How does a small protein grip a surface that is part charged, part greasy and part bare backbone? This site, on a DUF1659 domain-containing protein from Salinicoccus, offers an arginine-rich strand beside a helix bearing both hydrophobic and acidic side chains.

The target sequence: MIKSLSAKFYFIEVDGEGEERLRFRSVRNLDTNATDADINTLADIYQNLSNDFYPTVEKEEVYVIK

The starting binder, 81 residues long: DEDGDEEEGEVPPNSPIAAATRRAAALRPPASVNGRRKALDKNKRAFVRYMTRRMSPAARIMSPGNMRSLRRLFRRAVRRQ

All structures and binding effects here are computed, and none is measured. Mutations are always in the binder, and each design is compared with the parent, the best design so far.

Would you expect Ala31Leu/Arg60Gln/Ser63Gln to help this binder engage the target? No, it is predicted to hinder engagement. Gln63 gains a hydrogen bond to the backbone of target Asn29, and Leu31, like the alanine, finds no steady contact. Gln60 gives up a positive charge near target Asp38, while binder Arg80 loses its backbone bond to target Leu49. These losses may outweigh the gain, and the parent stays.

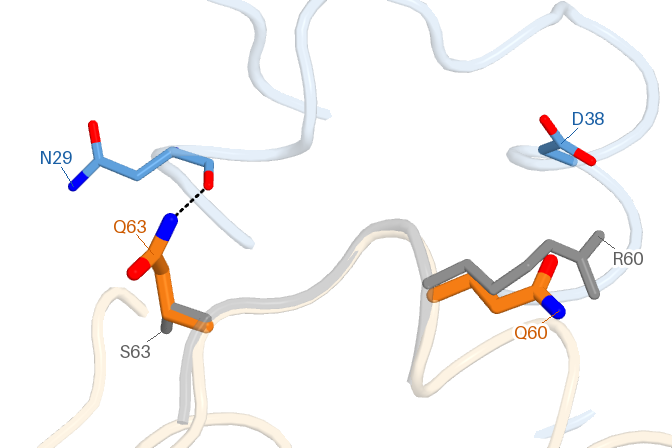
Ser63Gln and Arg60Gln with target Asn29 and Asp38; in close-ups, old side chains are gray, new ones orange and target residues blue. Here and below, any dashes link polar atoms that lie close in one sampled model; the text goes by what most predictions agree on, which may be fewer bonds.

Is Val11Leu/Val33Ala/Arg54Leu expected to raise or lower affinity? Neither, so the parent stays. Loop residue Leu11 lies against target Tyr10, Leu22 and Phe24 much as valine did, and position 33 has no stable contact either way. On the third helix, Leu54 trades a salt bridge with target Asp44 for packing against Thr41, perhaps an even exchange.

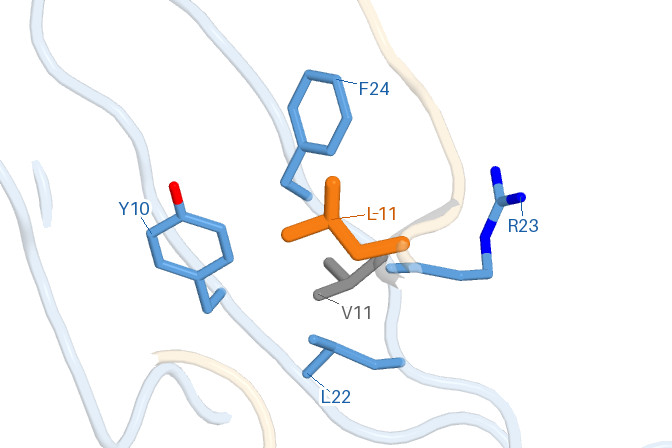
Val11Leu with target Tyr10, Leu22, Arg23 and Phe24.

Does Val11Leu/Met51Ile compromise binding relative to the parent? No, it is a predicted improvement, and becomes the parent. Leu11 keeps target Tyr10 and Leu22. Ile51 keeps target Ile45 and Leu49 but leaves Asn48, while nearby binder Phe47 reaches Leu49. The third helix may sit better, though both mutated positions touch fewer residues and the contacts offer no clear explanation.

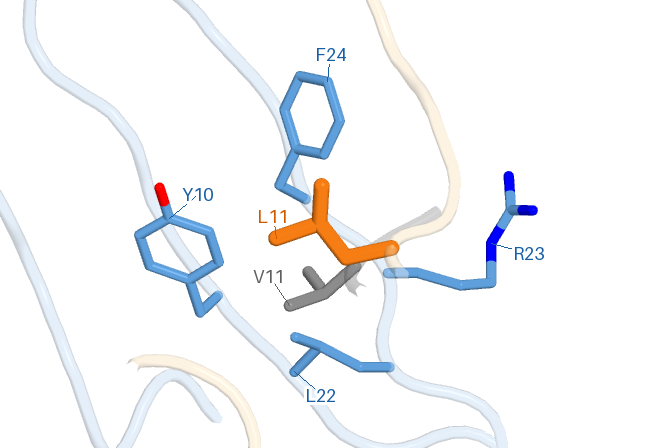
Val11Leu beside target Tyr10, Leu22, Arg23 and Phe24.

Does Lys38Arg/Asp41Gln/Pro57Arg/Asn66Gln weaken binding? No, the model has it strengthening binding, and all four mutations carry forward. Two idle positions find partners: Gln41 hydrogen-bonds to target Asn51, and Arg57 lies along target Ala37 and Thr41 with a salt bridge to Asp38. Gln66 preserves the bond to the backbone of target Arg28, and Arg38 stays clear. The new polar pairings plausibly supply the gain.

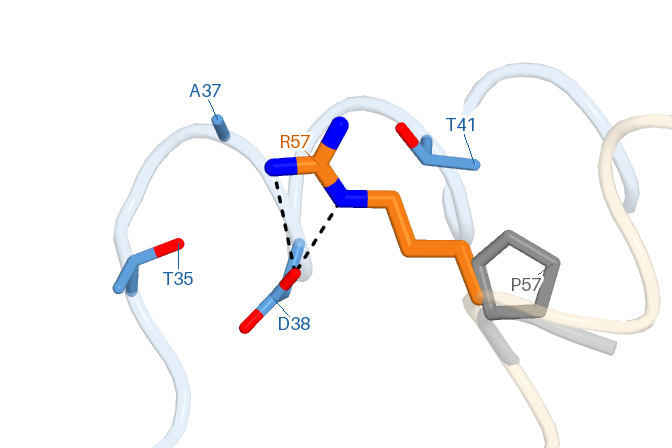
Pro57Arg with target Thr35, Ala37, Asp38 and Thr41.

What is the expected binding outcome of Arg28Asn/Ala77Lys? Probably unchanged binding, and we keep the parent. Lys77, on the last helix, retains target Leu49 and adds a hydrogen bond to Asn51. But the shorter Asn28 only grazes target Phe53, and binder Ile51 slips off its hydrophobic partners, so the effects may cancel.

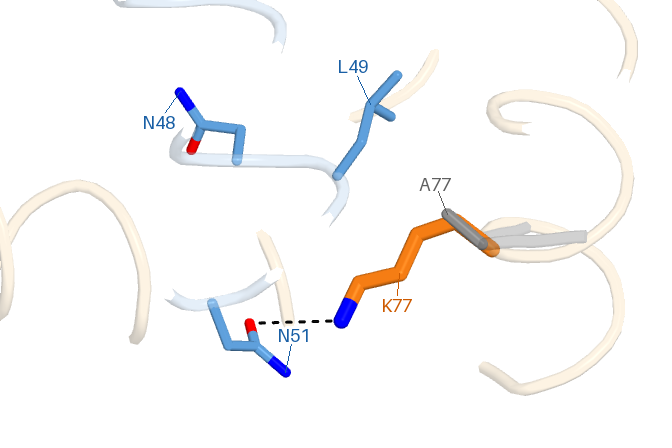
Ala77Lys with target Asn48, Leu49 and Asn51.

Is it true that Arg37Ile/Arg54Leu/Leu73Lys/Ala77Lys would leave binding unaffected? No, predicted binding rises, giving a new parent. On the second helix, Ile37 rests on target Gln47 and Asn48, where arginine reached Asn51 and Asp52. Leu54 drops the salt bridge but packs against target Thr41, Asp44 and Ile45. Lys77 again bonds to target Asn51, and position 73 remains marginal. Since Leu54 and Lys77 each appeared earlier without a net gain, the benefit may lie in Ile37 or in the combination.

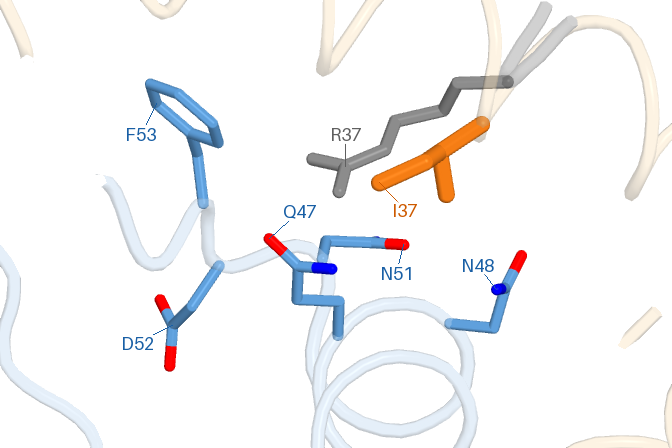
Arg37Ile with target Gln47, Asn48, Asn51, Asp52 and Phe53.

Would you expect Gly9Tyr/Lys77Val to aid engagement? No, engagement should suffer in the model, and both are dropped. Tyr9, in the binder's strand, keeps its backbone bond to target Phe24 and now packs against it, but binder Glu7 loses that same contact. Val77 still touches target Leu49 yet cannot hydrogen-bond to Asn51, a possible cost.

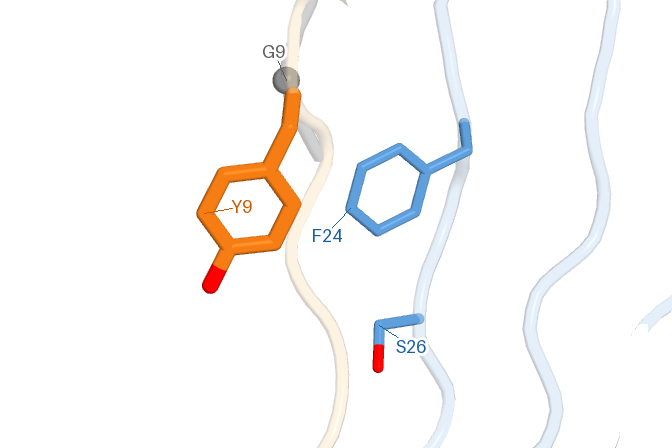
Gly9Tyr with target Phe24 and Ser26.

Is Asp5Glu/Glu8Ala/Leu11Asp/Ala24Arg expected to enhance or reduce affinity? It is expected to reduce it, so the parent stands. Glu5 reproduces the aspartate's contacts, and Arg24 adds a bond to the backbone of target Pro55. However, Ala8 forfeits salt bridges to target Arg23 and Arg25, and Asp11 puts a charge against hydrophobic target Leu22 while losing Phe24. Either could explain the drop.

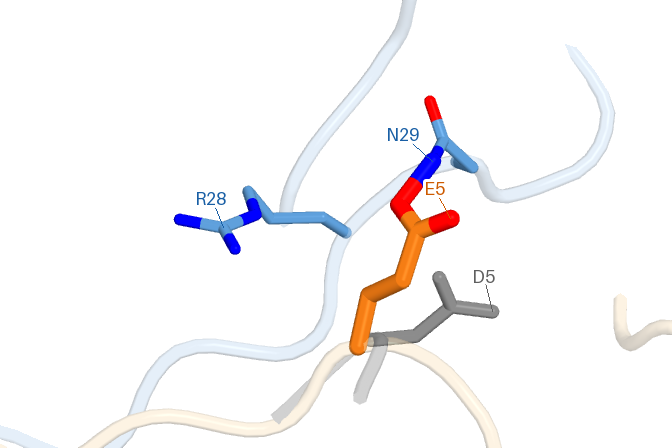
Asp5Glu with target Arg28 and Asn29.

Does Glu8Arg/Glu10Val/Ala25Leu/Phe47Leu compromise binding? Yes, by prediction it does, and it is set aside. Arg8 places a positive charge beside target Arg23 and Arg25, and Val10 loses the salt bridge to target Arg21. Leu25 extends its packing from target Pro55 to Ile12 and Phe53, and Leu47 keeps Asn48, but this apparently cannot pay for the charge mismatch.

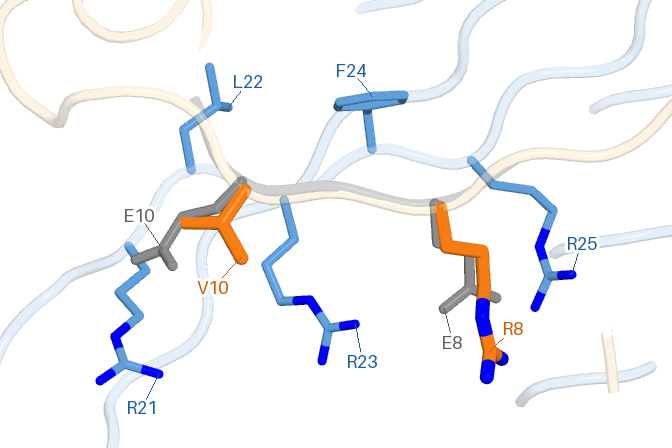
Glu10Val and Glu8Arg with the target strand from Arg21 to Arg25.

Does Glu6Ile/Gln66Trp weaken binding? Yes, predicted binding falls sharply, and the parent stays. Ile6 loses both the hydrogen bond and the packing that glutamate had with target Tyr46. Trp66 abandons the backbone of target Arg28, presses against Val27, Leu30 and Leu42, and bonds to Tyr46 itself. Its bulk may disturb the adjacent strand, where binder Asp5 and Glu7 also lose contacts.

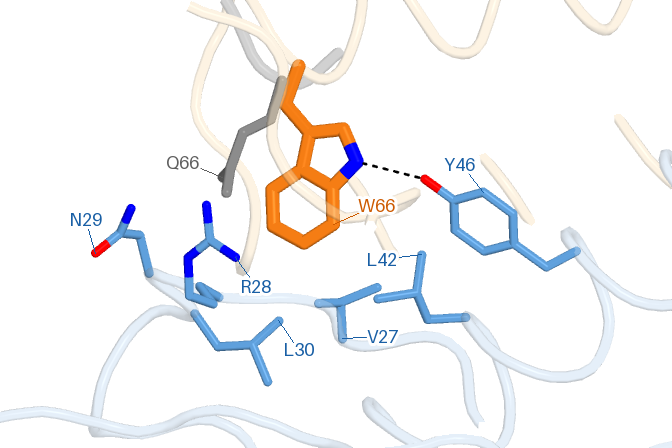
Gln66Trp with target Val27, Arg28, Asn29, Leu30, Leu42 and Tyr46.

What binding outcome is expected from Glu6Leu/Glu10Asp/Ala25Val? Probably diminished binding, so none is kept. Leu6 packs against target Phe9, Arg25 and Tyr46 but cannot hydrogen-bond to the tyrosine. Asp10 switches its salt bridge from target Arg21 to Arg23, and Val25 stays on Pro55. Binder Gly4 and Asp5 lose their backbone bonds to target Arg28, suggesting that the strand pairing frays.

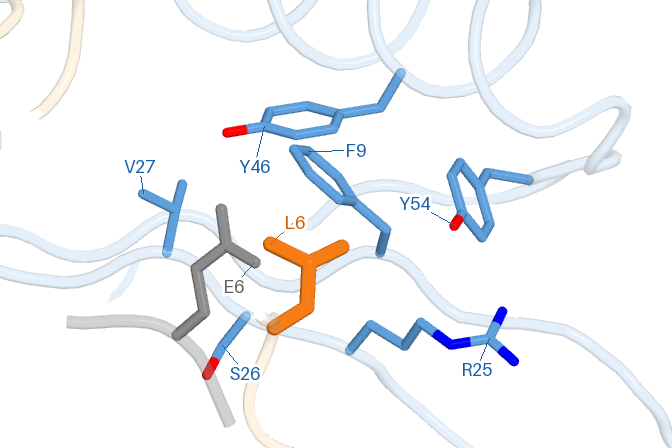
Glu6Leu with target Phe9, Arg25, Ser26, Val27, Tyr46 and Tyr54.

Is it true that Asp5Trp/Leu11Gln/Leu40Gln/Gln66Trp would leave binding unaffected? No, computed binding drops, and the parent remains. Trp5 exchanges hydrogen bonds with target Arg28 and Asn29 for packing around Phe9 and Tyr46, and binder Glu6 loses Tyr46. Gln11 brings a polar group to a greasy patch, position 40 stays peripheral, and Trp66 this time keeps the bond to target Arg28. Again, new packing seems a poor substitute for the strand's hydrogen bonds.

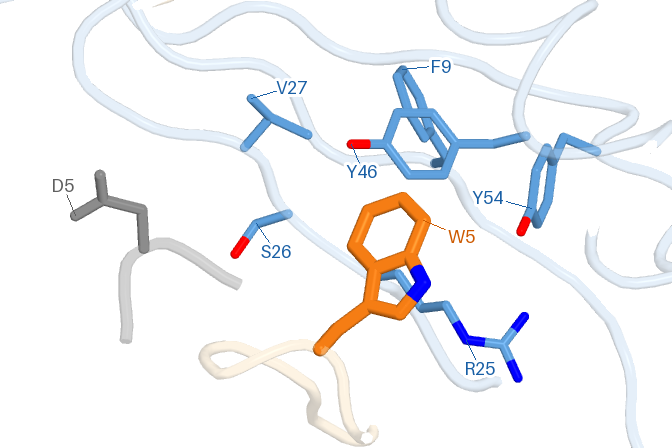
Asp5Trp, with the old binder laid onto the new pose, beside target Phe9, Arg25, Ser26, Val27, Tyr46 and Tyr54.

Would you expect Arg28Asn/Val33Ala/Met55Leu to help engagement? Yes, it is predicted to help, and becomes the parent. Asn28 and Ala33 still touch target Phe53, and Leu55 still touches Ile45. The differences lie nearby: binder Asn34 bonds to the backbone of target Phe53, Ile37 packs against that residue, and Pro30 shifts to target Ile12. Smaller side chains may let the second helix settle, although Asn28 and Ala33 each appeared before in designs that merely tied.

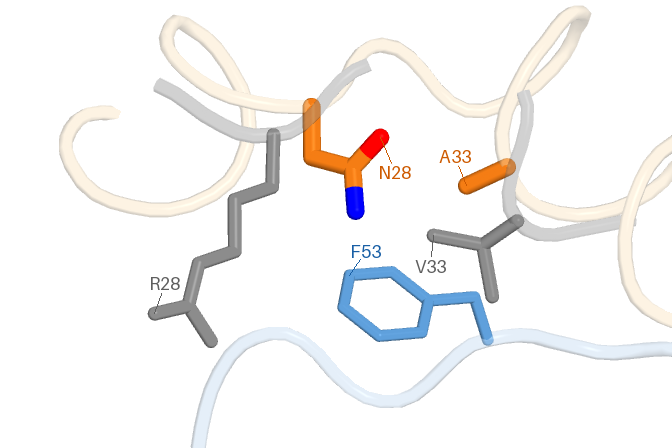
Arg28Asn and Val33Ala with target Phe53.

Is Glu10Phe/Lys73Arg/Phe74Met expected to be affinity-enhancing or affinity-reducing? It is expected to be reducing, and is not adopted. Phe10 lies against target Arg21 and Arg23 without a salt bridge, while Arg73 and Met74 both loosen from target Leu49. Lost charge pairing and lost hydrophobic cover could each contribute.

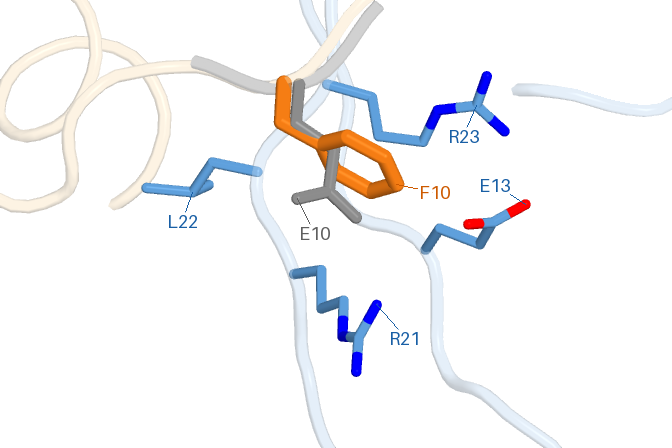
Glu10Phe with target Glu13, Arg21, Leu22 and Arg23.

Does Glu10Gln/Ala18Met/Leu54Thr compromise binding? Yes, severely in the prediction, so the parent holds. Gln10 has glutamate's shape but no charge to pair with target Arg21. Met18 spreads from target Leu22 to Ile12 and Glu20, perhaps crowding the first helix. The smaller, polar Thr54 keeps target Ile45 but loses Thr41 and Asp44. We cannot say which matters most.

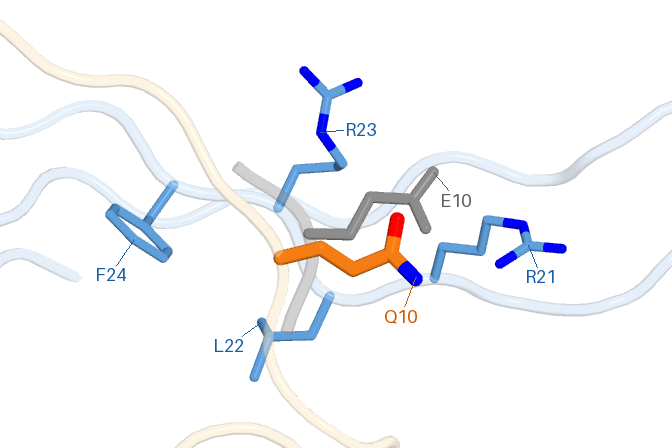
Glu10Gln with target Arg21, Leu22, Arg23 and Phe24.

Does Leu11Val/Ile17Leu/Asn28Arg/Leu54Pro weaken binding? Yes, the predicted loss is large, and the design is rejected. Val11 loses target Phe24, while Leu17 keeps Tyr10 and Glu58 and Arg28 keeps target Phe53. Pro54 retains only target Ile45. Because proline lacks the backbone hydrogen a helix needs, it is the likeliest cause, though it is not tested alone.

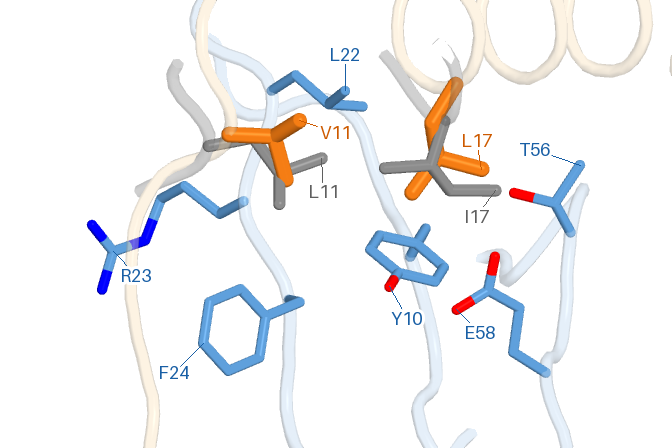
Leu11Val and Ile17Leu with target Tyr10, Leu22, Arg23, Phe24, Thr56 and Glu58.

The best design overall is therefore the parent established by Arg28Asn/Val33Ala/Met55Leu. It has a confidently modelled interface and is predicted to bind far better than the start.

Its sequence: DEDGDEEEGELPPNSPIAAATRRAAALNPPASANGRIRALQKNKRAFVRYITRLLSRAARIMSPGQMRSLRRKFRRKVRRQ

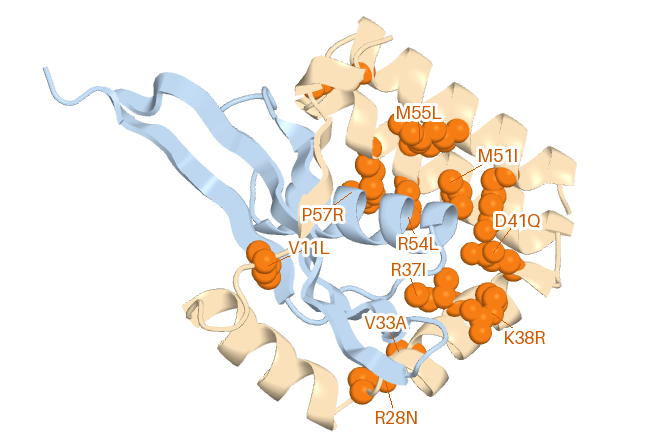
The final complex, with the target pale blue, the binder pale orange and side chains that differ from the start as orange spheres.

So what does this target want? Remembering that mutations came in groups, the predictions favor a binder whose residues 4 to 11 pair backbone to backbone with the target strand from Leu22 to Arg28. That stretch does best with acidic side chains: Asp5 for target Asn29, Glu6 for Tyr46, Glu8 for Arg23 and Arg25, and Glu10 for Arg21. Binder position 11 suits a leucine against target Tyr10 and Leu22.

Along the target helix, the predictions favor hydrophobic binder residues at 54, 55, 70 and 74 to cover target Thr41, Ile45, Tyr46 and Leu49, with Ile37 and Ile51 against Asn48. They also favor hydrogen-bonding Gln41 and Lys77 for target Asn51, Gln66 for the backbone of target Arg28, and small side chains at 28 and 33 around target Phe53. They argue against removing or reversing the strand's negative charges, tryptophan at 5 or 66, polar residues at 11, and threonine or proline at 54, even where those designs gain contacts.